The target is a nitrogen-fixing NifU domain protein from Pseudomonadota, possibly just one domain of it. The binder is a nanobody, and both chains are numbered sequentially rather than by an antibody scheme.

Target sequence: MPGCELRADMFNEIIVKNFSDPAFASELDEATASIEIGNPVCGDRIRVQLDVTDGLIKRARYQAWGCATSLATGNVFCACIDGKPLSVVLDTSNDDIETMLGELEPSQHHCLEMLRALFQWLKQIHAPAK

Starting nanobody: QVQLQESGGGLVQAGGSLRLTCALSERLRSAAALGWFRQPPGKEREFVASLNPVDGSTHYTDSVKGRFTISRDNAENTLYLQMNSLKTEDTAVYYCAANFRVFLGGGEEFDYWGQGTQVTVSS

The two are predicted to dock like this:
């Protein structure tokens, strides 16, 4: 089978949009929560920084190092949670998470693993109000 | 800002149990890796156990498997090490540790450390 005959191994529309116009790709100077998740096999990394005050995610920003899918993944995550109450984003179902990046090729599934880890991380930063 | 404080150490007889507690400052609620290390007398600090809150996994050094349990109480923001069936070889200063970086599938690195709590197991 010579060459690629379909868009099956190309980036889907969600990835293209979020890679090409990554509105949330920047540093956050005074983050109250931060995480960096890496995949040591491929070297991809996503760093997320949040400003969470009184249970509200006031700002979510990210940096990514790796392929276009990794850069898009950080942007999709931040777009989902930016400006929202933490309690609301914690209601995101596993099924919803699995579809947030669209249809992925097997070589892109590490980004879905990183996205799942980011949502699991949000559960940890859910703290009782003080 | 980022602080960890161990407690619960002491003198215990071989075969006994002890639970160490690590109070985590609020910034560490977002920690990506948590762990326990120990420094036996005259030796270098060594890994004991880790908890990766991001993927839920735990890891233990072989000498403590089946005897020690690492766990976390999210409501109290506290990390625990339950130590059962203690041996004299478990005598050490125990440190809790944390980091905000994690690699999926392992390879945790720890940049933040507590001051340590002494555990002495007598025969």
């Amino acid at each position: 089978m010579p060459g690629c005959e379909l868009r099956a191994d190309m980036f889907n529309e969600i990835i293209v949009k979020n890679f090409s116009d990554p509105a949330f790709a920047s540093e956050l100077d005074e983050a109250t929560a931060s995480i960096e998740i890496g995949n040591p096999v491929c070297g991809d990394r996503i760093r997320v920084q949040l400003d969470v005050t009184d249970g509200l995610i006031k700002r979510a920003r990210y940096q990514a190092w790796g392929c276009a899918t990794s850069l898009a993944t950080g942007n999709v995550f931040c777009a989902c949670i930016d400006g929202k109450p933490l309690s609301v984003v914690l209601d995101t179902s596993n099924d919803d998470i699995e579809t947030m990046l669209g249809e992925l090729e097997p070589s892109q599934h590490h980004c879905l693993e990183m996205l799942r880890a980011l949502f699991q991380w949000l559960k940890q930063i859910h703290a009782p109000a003080k | 800002q980022v602080q960890l404080q161990e407690s619960g150490g002491g003198l215990v007889q071989a075969g006994g149990s002890l639970r160490l507690t690590c109070a985590l400052s609020e910034r560490l609620r977002s920690a990506a890796a948590l762990g326990w290390f120990r420094q036996p007398p005259g030796k270098e600090r060594e890994f004991v156990a880790s908890l990766n809150p991001v993927d839920g996994s735990t890891h233990y050094t072989d000498s403590v498997k089946g005897r020690f349990t690492i766990s976390r109480d999210n409501a109290e923001n506290t990390l625990y090490l339950q130590m059962n069936s203690l041996k004299t070889e478990d005598t050490a200063v125990y440190y809790c540790a944390a980091n905000f970086r994690v690699f999926l599938g392992g390879g945790e690195e720890f940049d933040y450390w507590g001051q340590g709590t002494q555990v002495t197991v007598s025969s």

The site combines a target strand, T32 to N39, with a neighbouring helical face running from H110 to I125. All structures and binding outcomes here are computed, not measured. Each step edits the template, meaning the best design so far.

Q: The first step makes R27→Y, S30→V and L104→W. In CDR1, R27 grazes target A31 to S34, while S30 rests on target A33, W121 and I125. In CDR3, L104 meets target I37, E113 and M114 and hydrogen-bonds to the G38 backbone. Do these edits damage the interface?

A: Yes, predicted binding suffers, and no reliable pose emerges. Tryptophan may be too bulky for the leucine's place, but any of the edits could be responsible.

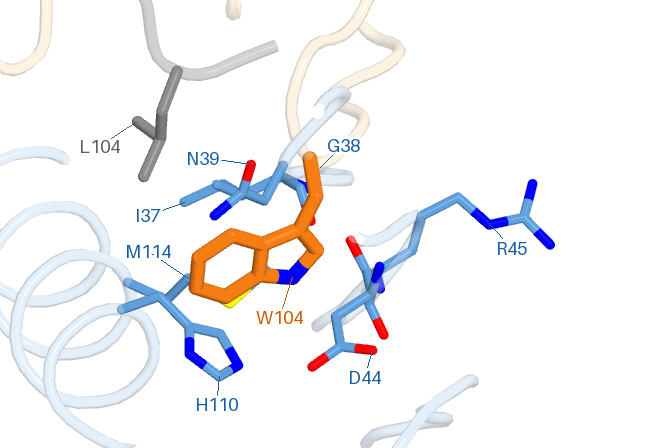
L104→W is overlaid on the template's pose near target I37, G38 and M114, with the old side chain gray, the new one orange and the target blue. The close-ups each come from a single predicted structure, whose polar contacts are dashed; only those that persist from model to model count as bonds in the text.

Q: Next come L34→M and S57→T, where neither residue steadily touches the target, and F103→Y, whose ring lies on target G38 and P40. Keep, cut or indifferent?

A: Indifferent; predicted binding is about flat, so the template stays. Tyrosine covers the same residues, suggesting its hydroxyl is tolerated. Binder R29 loses touch with target A127.

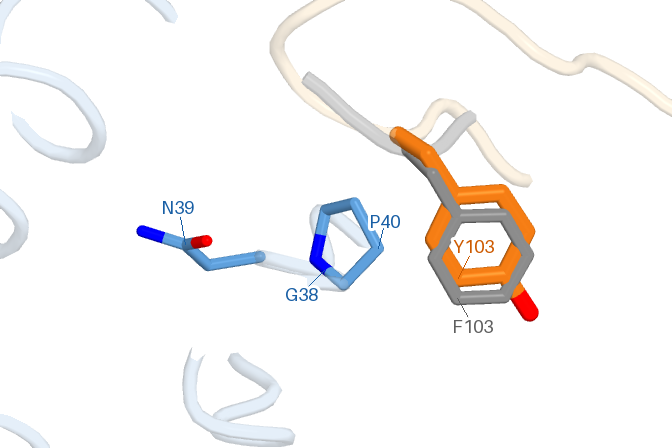
F103→Y is shown beside target G38, N39 and P40.

Q: Take R27→P, S30→L and V102→I. R27 skims the target strand, S30 sits against target W121, and V102 touches target I37 while pairing backbones with E36 and G38. Is binding enhanced?

A: No, it is predicted to diminish, with no dependable placement of the binder. Larger side chains at 30 and 102 may crowd the interface, or proline may distort CDR1.

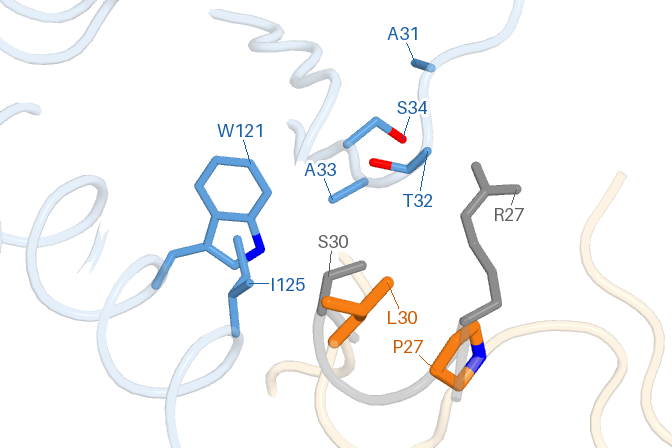
S30→L and R27→P appear with target A31 to S34, W121 and I125.

Q: G56→P changes a CDR2 residue with no steady target contact, and F103→Y changes the ring on target G38 and P40. True or false: they boost affinity?

A: True, predicted affinity rises greatly, and this becomes the template. Y103 lies on target G38, L104 gains target A117, and P56 makes no steady contact. Since tyrosine changed little earlier, proline stiffening the loop is a plausible cause, though it is not tested alone.

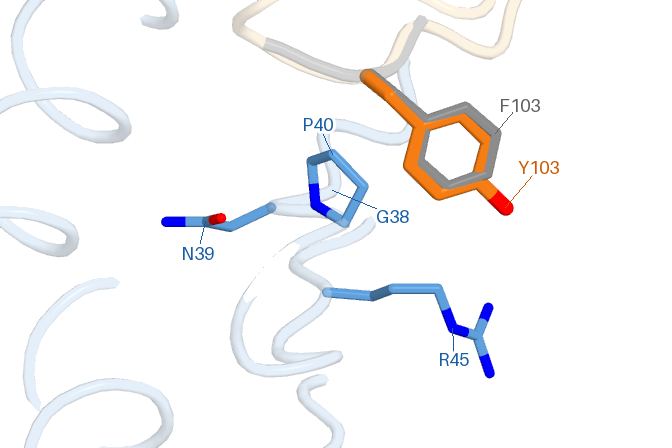
F103→Y is shown with target G38, N39, P40 and R45.

Q: Consider V54→T, F100→I and L104→I. V54 touches target W121, F100 pairs backbones with target E36, and L104 nestles among target I37, E113, M114 and A117. Is the interface harmed?

A: Yes, binding likely suffers. The pose shifts: T54 moves to target A117, I100 loses its backbone bond, and I104 loses target E113. Branching close to the backbone may fit poorly at 100 or 104.

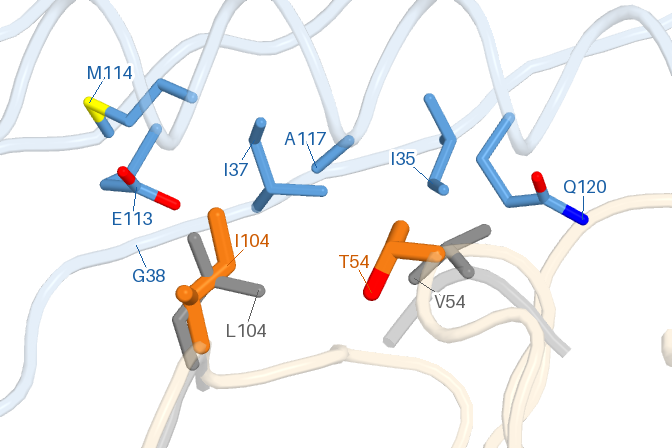
L104→I and V54→T appear near target I37, M114 and A117.

Q: What is your call on R27→V, V54→A and F100→Y? In the template, R27 touches target T32 and hydrogen-bonds to S34, V54 leans on target W121, and F100 bonds to the target's E36 backbone.

A: Cut; predicted binding worsens sharply, and the pose is uncertain. Valine cannot make arginine's side-chain hydrogen bonds and alanine offers less nonpolar surface, so either may contribute.

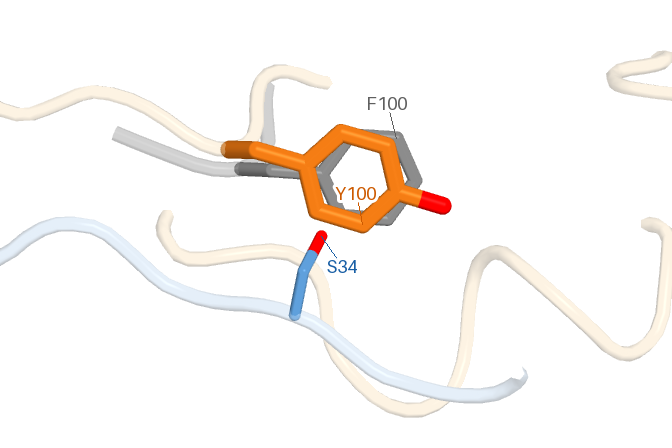
F100→Y is overlaid on the template's pose near target S34.

Q: Binder A32 touches target I35, R101 lies against target E36, and V102 pairs with the target strand. Do A32→L, R101→N and V102→W enhance binding?

A: No, modelled binding is greatly diminished, without a credible pose. Added bulk could push the paired backbones apart, and asparagine removes a positive charge beside a target glutamate.

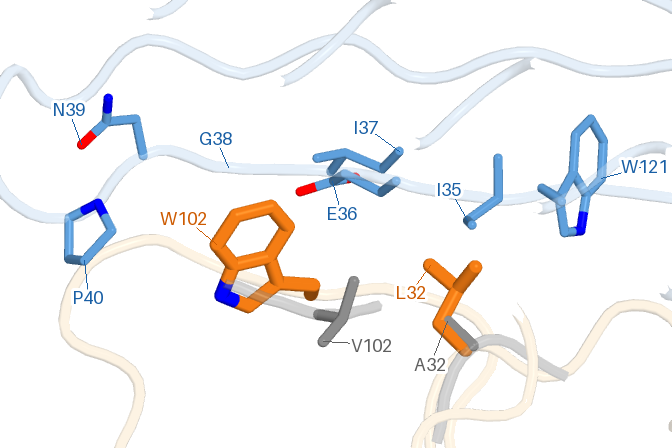
V102→W and A32→L are overlaid on the template's pose near target I35 to P40 and W121.

Q: P53 touches target Q124, V102 bonds to target E36 and G38, and L104 sits between the target's strand and helix. True or false: P53→N, V102→L and L104→S raise affinity?

A: False; expected affinity drops steeply, and no convincing complex forms. Small, polar serine probably fills the leucine's largely nonpolar niche poorly, though its effect is not separable.

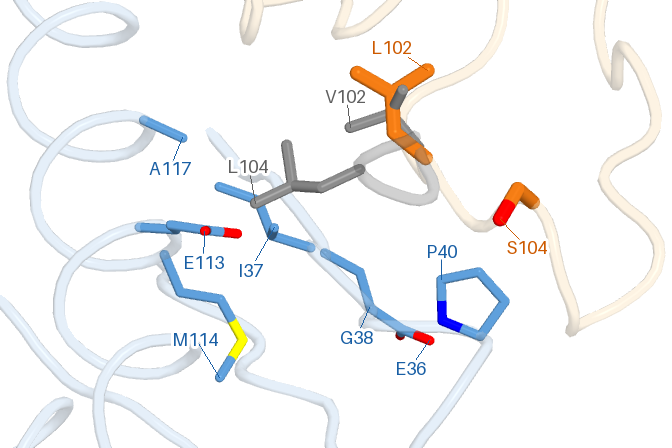
L104→S and V102→L are overlaid on the template's pose near target I37, G38 and M114.

Q: F100 and V102 pair with the target strand, and Y103 covers target G38. Would F100→I, V102→A and Y103→W damage the interface?

A: Yes, predicted binding suffers badly, and the binder finds no trustworthy pose. Backbone bonds can depend on side chains: alanine favors a strand shape less than valine, which may matter here.

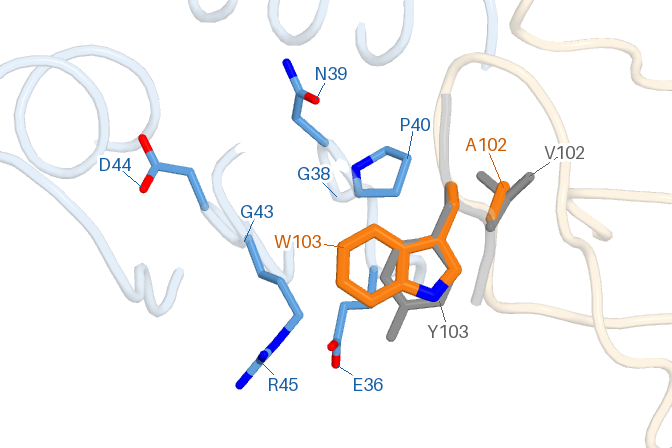
Y103→W and V102→A are shown with target E36, G38, P40 and R45.

Q: Now try P53→N, beside target Q124, with F100→L, which changes a residue bonded to the target's E36 backbone. Keep, cut or indifferent?

A: Cut; predicted binding worsens. Both positions retain those contacts, but R27 loses its bond to target S34 and V54 leaves target W121. New contacts from binder S30 and P56 apparently do not compensate.

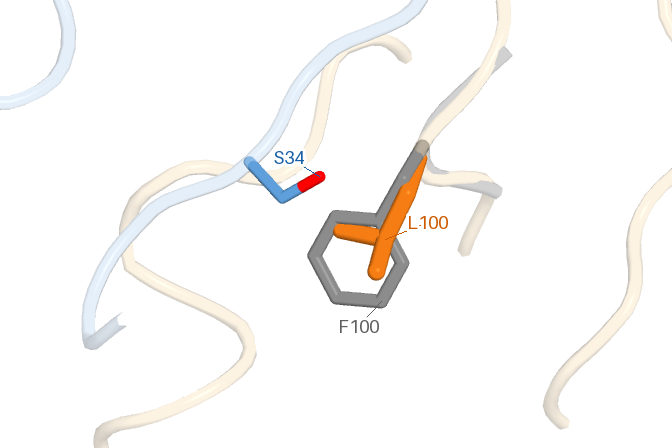
F100→L is shown near target S34.

Q: G107, in CDR3, has no steady contact with the target. Is binding enhanced by G107→P?

A: Yes, predicted binding is enhanced, and the variant becomes the template. P107 also stays off the target, but V102 regains target I37. Replacing flexible glycine with proline probably helps hold the loop in its binding shape.

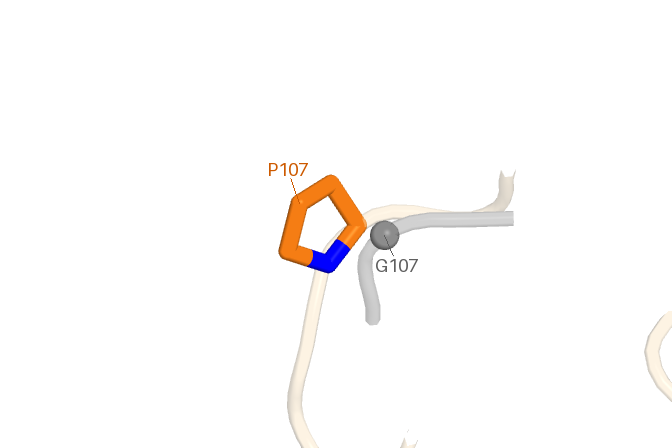
G107→P is shown with no target residue close enough to draw.

Q: S30 rests on target A33 and W121, P53 on target Q124, and L104 between strand and helix. True or false: S30→V, P53→I and L104→H boost affinity?

A: False; computed affinity falls heavily, with no reliable pose. Histidine's polar ring may suit the leucine's niche badly, and valine may crowd position 30.

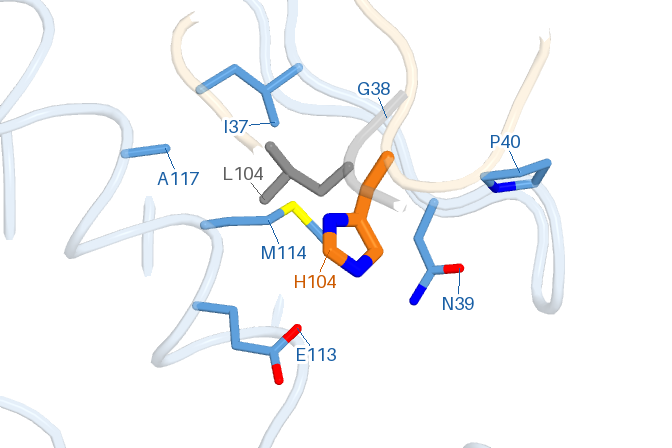
L104→H appears among target I37, G38, E113, M114 and A117.

Q: L104 touches target I37, E113, M114 and A117. Does L104→F alone damage the interface?

A: Yes, predicted binding suffers greatly. F104 loses target E113 but keeps the rest, including its backbone bond, and Y103 gains target R45. These contacts hardly explain so large a drop; a rigid ring may simply fit worse than leucine.

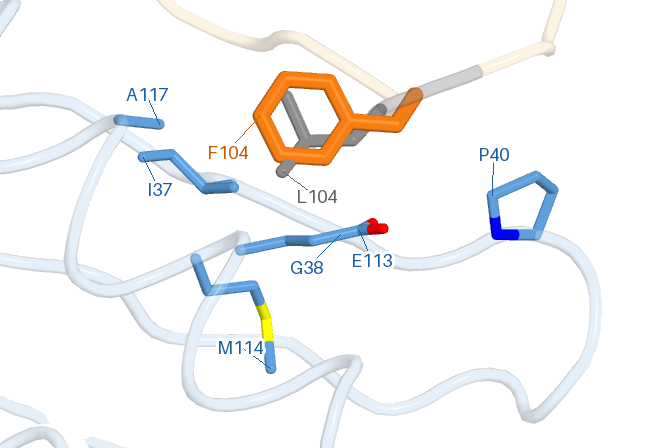
L104→F appears among target I37, E113, M114 and A117.

Q: S30 lies against target A33 and W121, and L104 bridges the target's strand and helix. What is your call on S30→A with L104→A?

A: Cut; modelled binding is far worse. A30 preserves serine's contacts, whereas A104 loses all of leucine's and touches only target P40. That points toward position 104, although the edits are not separated.

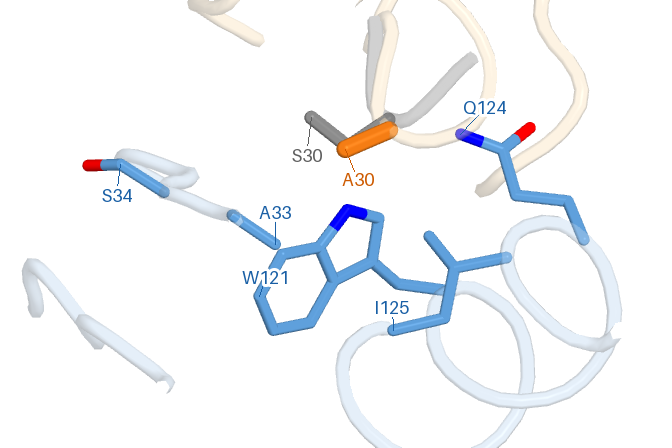
S30→A is shown with target A33, S34, W121 and I125.

Q: P53 touches target Q124, while D55 and N99 make no steady target contact. Do P53→Y, D55→F and N99→A enhance binding?

A: Yes, predicted binding is enhanced, and all three carry forward. Y53 keeps target Q124 and adds a backbone hydrogen bond with Q120, F55 covers target A117, and A99 remains out of contact. L104 trades target I37 and A117 for N39 and H110. Broader coverage of the helix may explain the gain, but no edit is isolated.

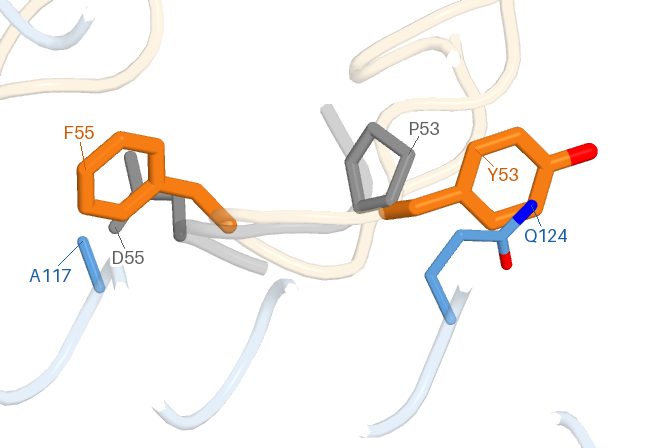
P53→Y and D55→F are shown with target A117 and Q124.

That design is the best overall, with a confidently modelled interface and far better predicted binding than the start. It carries P53→Y, D55→F, G56→P, N99→A, F103→Y and G107→P.

Final nanobody: QVQLQESGGGLVQAGGSLRLTCALSERLRSAAALGWFRQPPGKEREFVASLNYVFPSTHYTDSVKGRFTISRDNAENTLYLQMNSLKTEDTAVYYCAAAFRVYLGGPEEFDYWGQGTQVTVSS

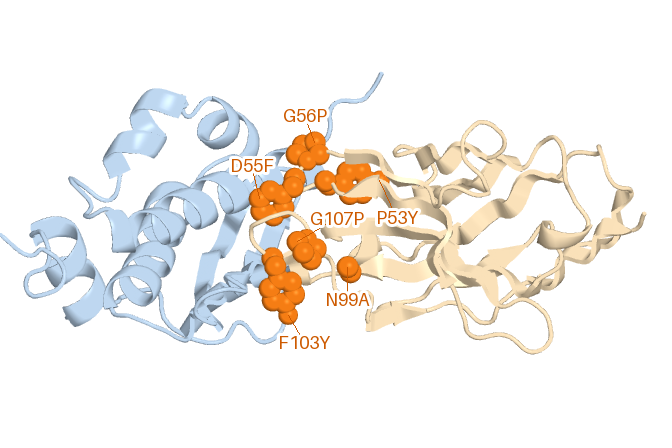
The final complex shows the target in pale blue, the binder in pale orange and the changed side chains as orange spheres.

The predictions favor a CDR3 that pairs backbones with target E36 and G38 through F100, V102 and L104, with R101 beside the glutamate and phenylalanine or tyrosine at 103. Leucine at 104 is the clearest preference: every variant replacing it fares worse, including phenylalanine alone. Against the target helix, they favor nonpolar V54 and, as part of a combined edit, aromatics at 53 and 55. Prolines at 56 and 107 appear to support the loops.

In CDR1, the predictions favor keeping R27 near target S34 and small residues at 30 and 32. They caution against bulk there and against replacing V54, F100 or V102, though that evidence comes only from edits made in combination.